# Reading a nanobody interface on a BolA family regulator

The starting design was a nanobody that laid all three binding loops against a bacterial BolA family transcriptional regulator. Every structure was computed, and every effect came from comparing predicted interfaces rather than from measurement.

Target sequence: MLNHEVKQRIESGIQGAECLVSEFSGGNDHYSVVVIADAFDGQAALKRHRMIMELFQNEMNTGEVHALTIKTFTRQQWENEKQKMAAKPF

Starting design: DVQLVESGGGLVQPGGSLRLSCAASGFTSSLIIMGWFRQAPGKEREFIGAIDRLFDAAYYAISERGRFTISRDNSKNTLYLQMNSLRPEDTAVYYCAATSEYLEIMYRPESYDYWGQGTLVTVSS

Numbering runs sequentially along each chain, without an antibody scheme. The binder's CDR1, with R53 of CDR2 and framework R72, surrounded the target's terminal F90. Binder L54 rested against a helix bearing target W78, E81 and M85, while binder F55 covered the neighbouring strands. CDR3 followed the target's strand from L20 to E23, making backbone hydrogen bonds.

## Candidate 1

The edit was F to D at position 55, whose ring had covered target S32, V34, T69, I70 and K71. The predicted grip neither tightened nor loosened, and the starting design was retained. Binder D55 and D52 both formed salt bridges with target K71, which may have repaid the lost packing.

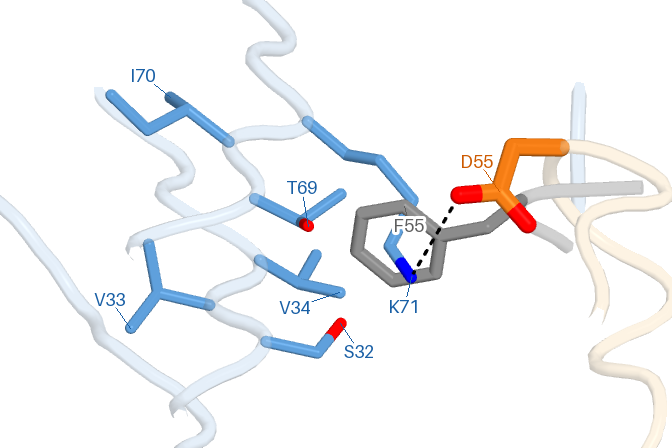
F to D at position 55 beside target S32, V34, T69 and K71, with the old side chain gray, the new one orange and target residues blue. Throughout, dashed lines are the polar contacts of just the one model drawn; a bond that most other predictions lack is treated as absent in the text.

## Candidate 2

I to G at position 32 removed a side chain that had only grazed target M85 and F90. Modelled in complex, the variant seemed no different as a binder and was set aside. Glycine still brushed target F90, suggesting that the isoleucine had contributed little.

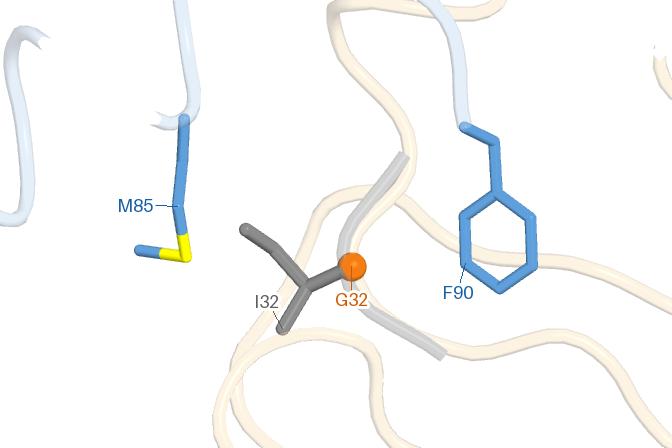
I to G at position 32, near target M85 and F90.

## Candidate 3

The edits were L to F at position 31, L to V at 103 and Y to K at 107. The old residues had met target F90, S22, and E23, F24 and G26, respectively. The model expected essentially unaltered binding, and none was kept. Binder F31 added target P89, V103 preserved the backbone bond, and K107 shifted to target S25, so gains and losses may have balanced.

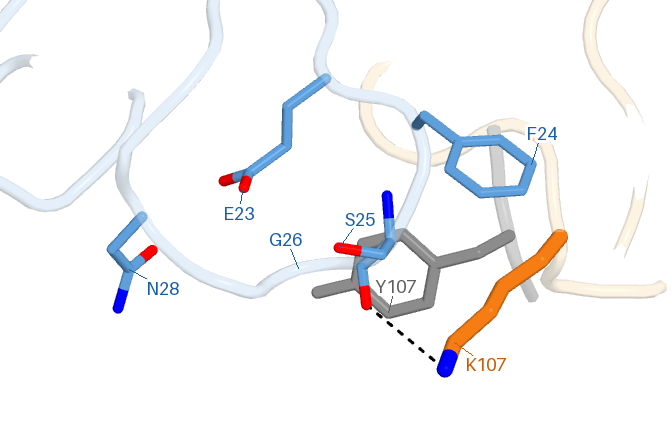
Y to K at position 107, near target E23, F24, S25 and G26.

## Candidate 4

S to I at position 29, which had skimmed the target's tail, accompanied F to R at position 55, which had covered the strands. The variant lost much of its predicted affinity and was dropped. No reliable pose emerged. Arginine near target K71 could have been repelled, but neither edit was isolated.

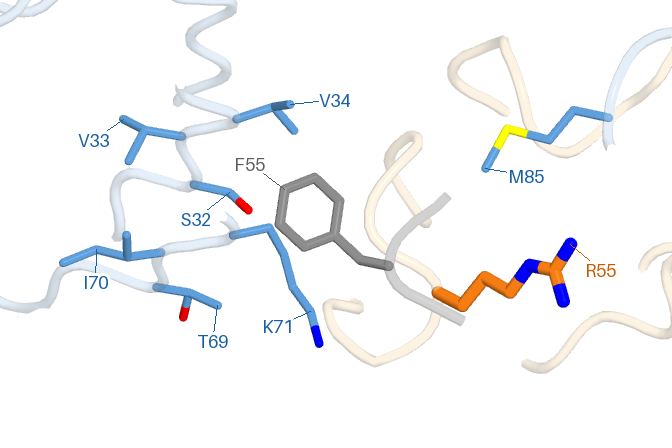
F to R at position 55, near target V34, T69 and K71.

## Candidate 5

E to I at position 104 came with Y to G at 107. The glutamate's backbone had bonded to target N3 and E23, and the tyrosine had lain against target E23, F24 and G26. The computed verdict was inconsequential, and neither was adopted. Binder I104 kept both bonds, which need no particular side chain, while G107 gained a backbone bond to target F24.

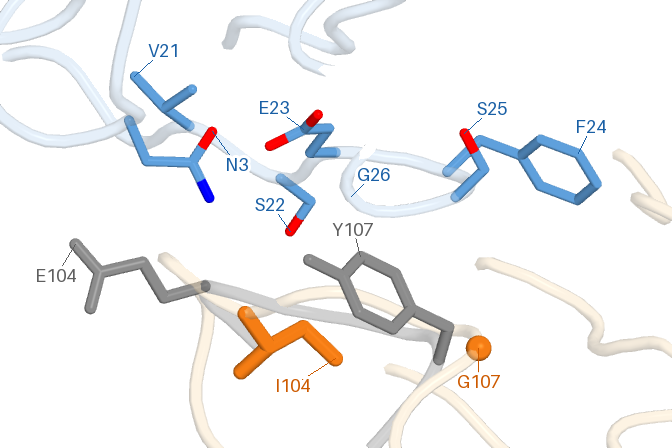
E to I at position 104 and Y to G at 107, near target N3, E23 and F24.

## Candidate 6

The edits were S to R at position 29, R to L at 53 and L to A at 54. Serine had skimmed the target's tail, arginine had bonded to its backbone, and leucine had leaned on the helix. The predicted grip loosened greatly, and the edits were discarded. The binder could not be placed with confidence, plausibly because adjacent anchors disappeared together.

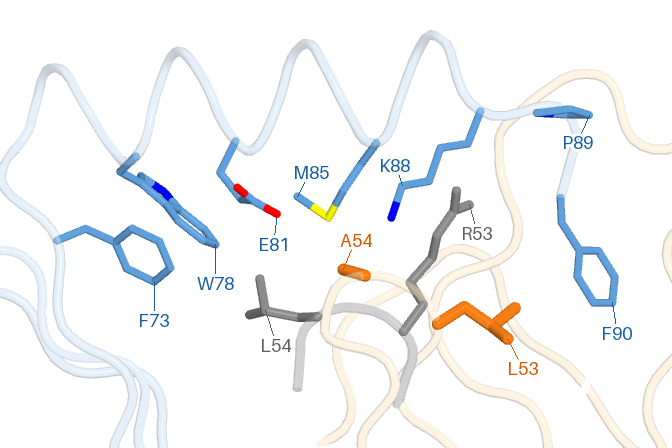
L to A at position 54 and R to L at 53, near target W78, M85 and F90.

## Candidate 7

L to E at position 54 replaced the residue nestled against target W78, E81 and M85. The modelled variant seemed a far weaker binder and was rejected. Its pose was uncertain, but a carboxylate probably suited neither this largely nonpolar patch nor the negative charge of target E81.

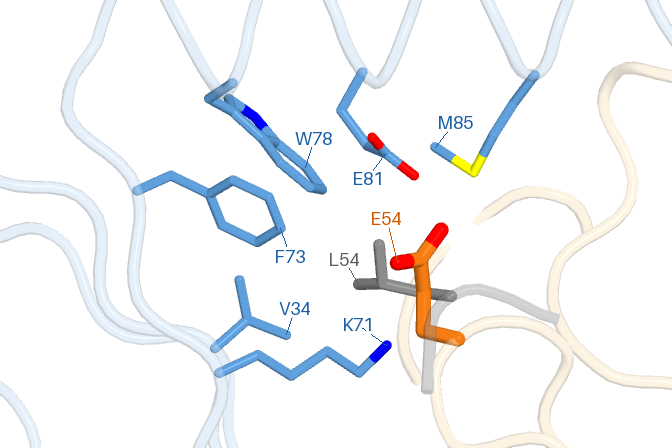
L to E at position 54, near target W78, E81 and M85.

## Candidate 8

R to W at position 53 removed hydrogen bonds to the backbone of target M85, K88 and P89. Given this edit, the model expected diminished binding, so arginine stayed. No dependable pose was found. Tryptophan presumably could not match arginine's ability to donate to several carbonyls at once.

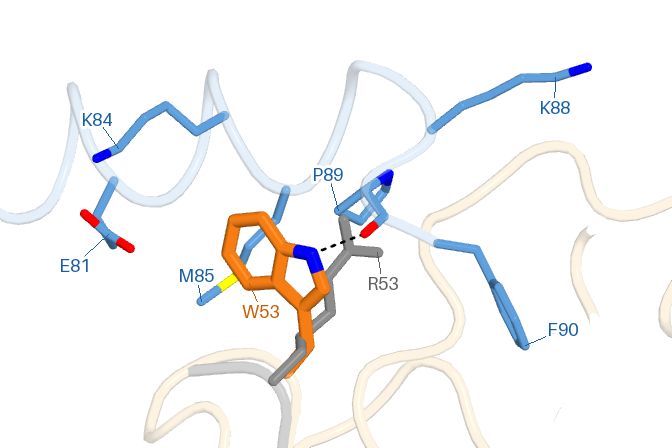
R to W at position 53, near target M85, K88, P89 and F90.

## Candidate 9

The edit was I to Y at position 105, where isoleucine had scarcely reached target N3 and E23. The variant gained predicted affinity and became the best design so far. Tyrosine lay against both residues, its broad ring probably filling unused space. Binder R72 also gained a hydrogen bond to the backbone of target F90, while binder Y107 lost one to target E23.

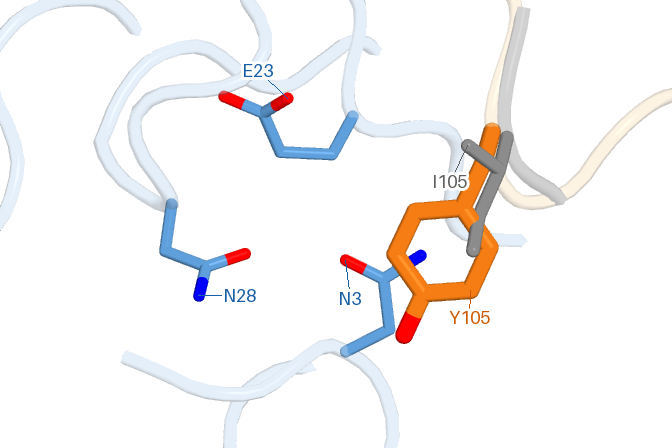
I to Y at position 105, near target N3, E23 and N28.

## Candidate 10

M to W at position 34 and Y to V at 59 changed residues touching target F90, and target F24 and S32, respectively. The computed verdict was beneficial, and both joined Y105 in the best design so far. Binder W34 held target F90, now alongside binder I51, while V59 retained target F24. A snugger pocket for the terminal ring was plausible, though neither edit was tested alone.

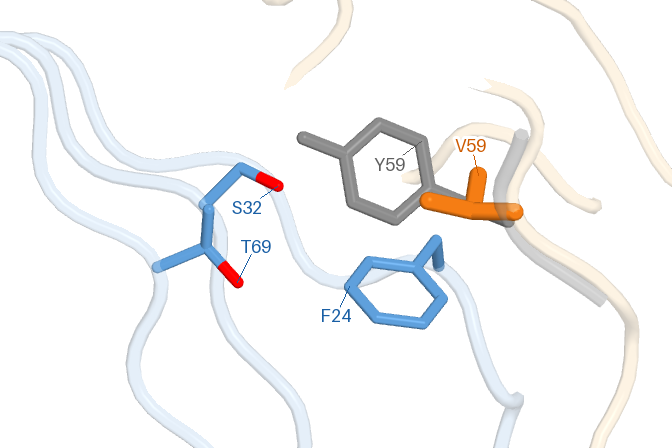
Y to V at position 59, near target F24, S32 and T69.

## Candidate 11

T to L at position 28 and L to G at 31 altered partners of target F90, while L to M at 54 altered the contact with target W78 and M85. The predicted grip slackened sharply, and all were dropped. Binder L28 and G31 hardly reached target F90, although M54 kept the helix contacts and added target V34. Opening the pocket may have been responsible, but methionine could not be cleared.

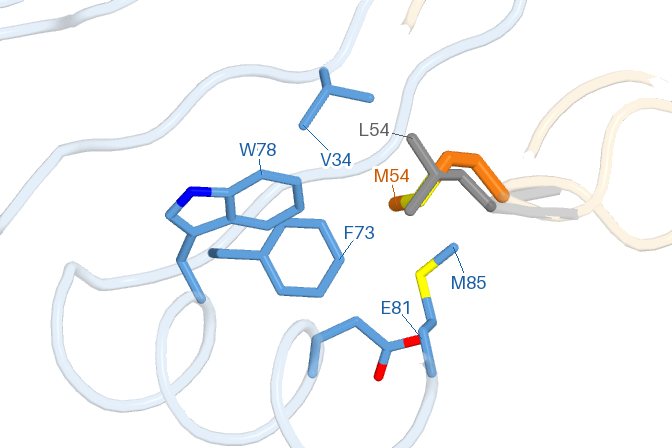
L to M at position 54, near target V34, W78 and M85.

## Candidate 12

The edits were S to F at position 29, beside the target's tail, L to V at 31, against target F90, and F to Y at 55, over the strands. In the modelled complex this seemed a weaker binder, and it was not kept. Binder Y55 retained only target T69, and binder T28 and I51 lost contacts with target F90. Either disturbance could have mattered.

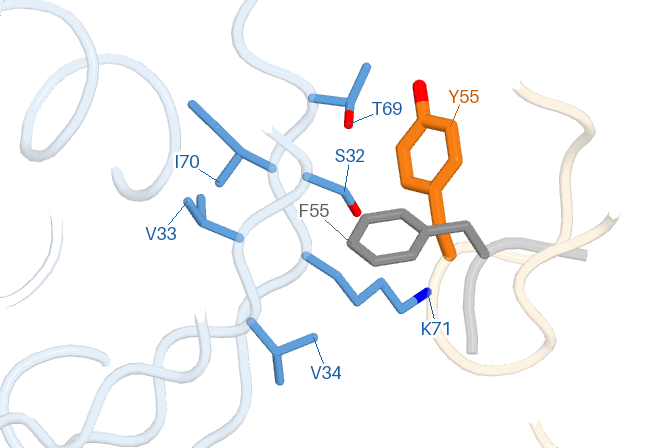
F to Y at position 55, near target S32, V34, T69 and K71.

## Candidate 13

This candidate combined R to V at position 53, F to D at 55 and Y to M at 102. Arginine had held the target's tail, and both rings had covered its strands. The model expected greatly diminished binding, and the edits were abandoned. With no trustworthy pose, the lost arginine was only a suspect, supported by candidate 8.

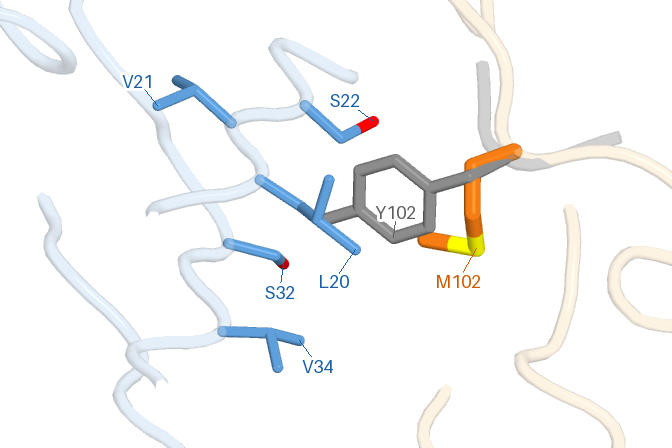
Y to M at position 102, laid onto the earlier design's pose, near target L20, S22 and V34.

## Candidate 14

Y to K at position 105 replaced the ring lying against target N3 and E23. The variant lost predicted affinity, so tyrosine remained. Lysine made only glancing contact with either, suggesting that a charge opposite to that of target E23 was no substitute for packing.

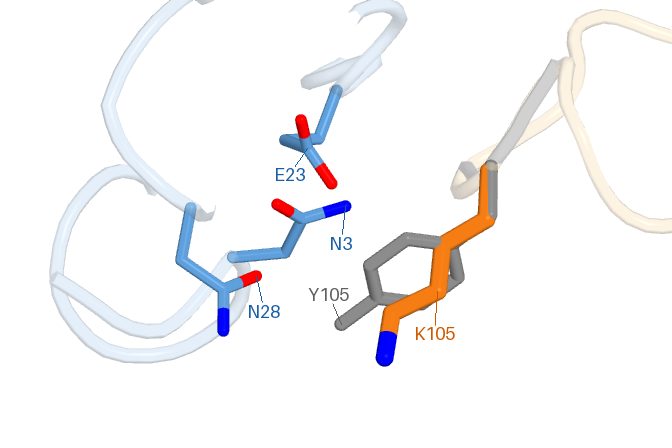
Y to K at position 105, near target N3, E23 and N28.

## Candidate 15

E to I at position 104, whose backbone had bonded to target N3 and E23, was now tried alone. The computed verdict was detrimental, and it was not adopted. Both bonds survived, although binder Y102 lost its bond to target S32. The contacts did not clearly explain the decline, or the contrast with candidate 5.

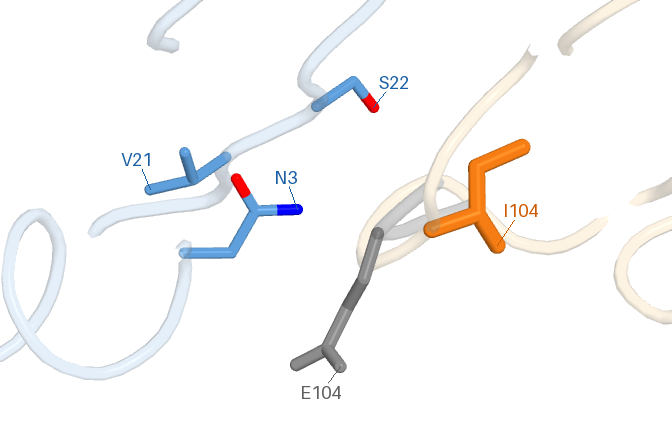
E to I at position 104, near target N3, V21 and S22.

## Candidate 16

Y to W at position 102 came with Y to R at 105. The first tyrosine had covered target L20 to S22 and V34, the second target N3 and E23. The predicted grip loosened, and both tyrosines stayed. Tryptophan preserved the packing, whereas arginine hardly reached its neighbours, making position 105 the likelier cause.

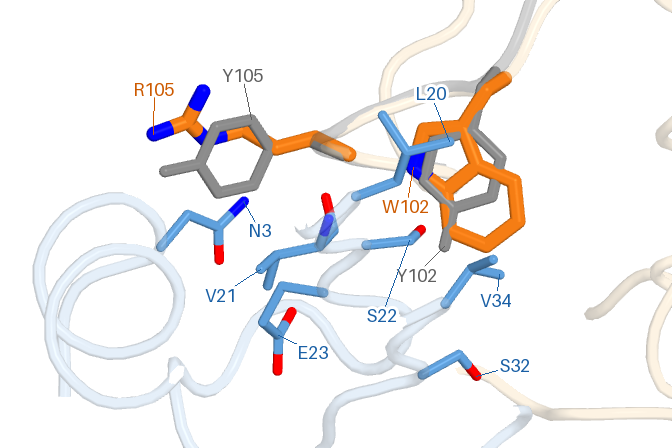
Y to W at position 102 and Y to R at 105, near target N3, L20, E23 and V34.

## Candidate 17

The edits were L to D at position 103, E to I at 104 and Y to S at 105, a stretch that had engaged target S22, N3 and E23. The modelled variant seemed about as good a binder and was set aside. Serine gave up the ring's packing, but binder D103 formed a salt bridge with target K7, and both D103 and I104 bonded to target V21, perhaps compensating.

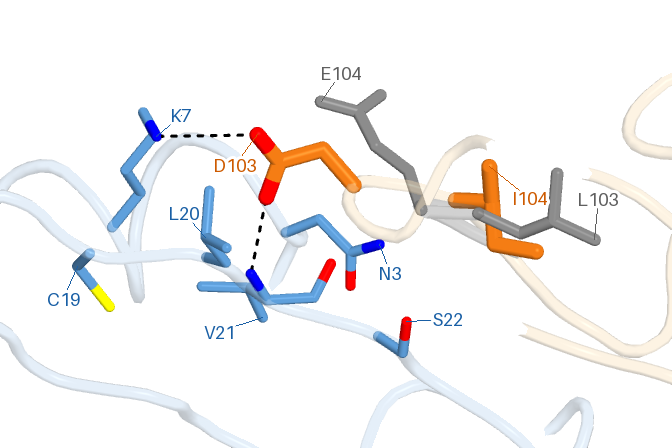
E to I at position 104 and L to D at 103, near target N3, K7, L20 and V21.

## Candidate 18

D to F at position 52 joined E to D at 104 and Y to S at 107. The old residues had, in turn, grazed target S32, bonded to target N3 and E23, and rested on target G26. The model expected improved binding, and all were kept. Binder F52 settled against target S32, D104 preserved the backbone bonds, and S107 made little contact. The new ring may have helped, but its share was not isolated.

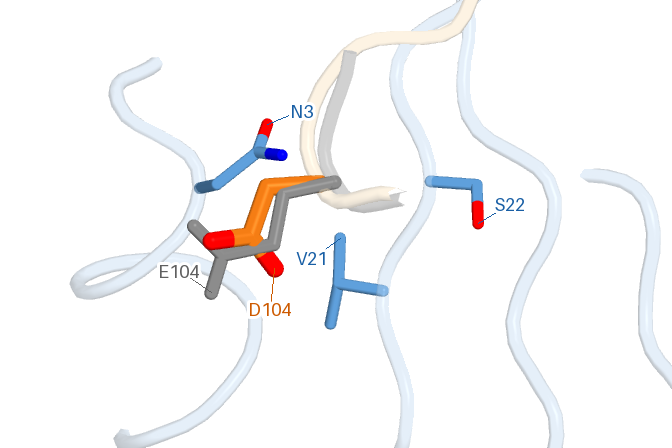
E to D at position 104, near target N3, V21 and S22.

## The resulting design

Candidate 18 was the overall best, with a confidently modelled interface and far better predicted binding than the starting design. Its new residues were W34, F52, V59, D104, Y105 and S107.

Final design: DVQLVESGGGLVQPGGSLRLSCAASGFTSSLIIWGWFRQAPGKEREFIGAIFRLFDAAVYAISERGRFTISRDNSKNTLYLQMNSLRPEDTAVYYCAATSEYLDYMSRPESYDYWGQGTLVTVSS

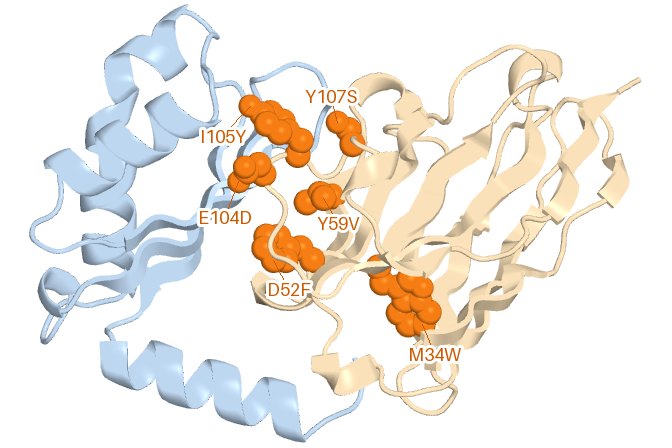
The final complex, with the target pale blue, the binder pale orange and side chains differing from the start as orange spheres.

## What this target wants from a binder

The predictions favored enclosing target F90 with nonpolar side chains at binder positions 31, 34 and 51, while binder T28 and R72 bonded to its backbone. They also favored arginine at 53 for the tail's carbonyls and leucine at 54 against the helix. Over the strands, the best design carried aromatic rings at 52, 55 and 102, although aspartate at 55 was tolerated beside target K71.

In CDR3, the predictions favored backbone hydrogen bonds from positions 103, 104 and 106, an acidic residue at 104, and tyrosine at 105 against target N3 and E23. Position 107 appeared permissive.

The clearest choices to avoid, each predicted to weaken binding alone, were tryptophan at 53, glutamate at 54, lysine at 105 and, depending on context, isoleucine at 104. Arginine at 55 or 105 and a thinned pocket around target F90 were also suspect, though seen only alongside other edits.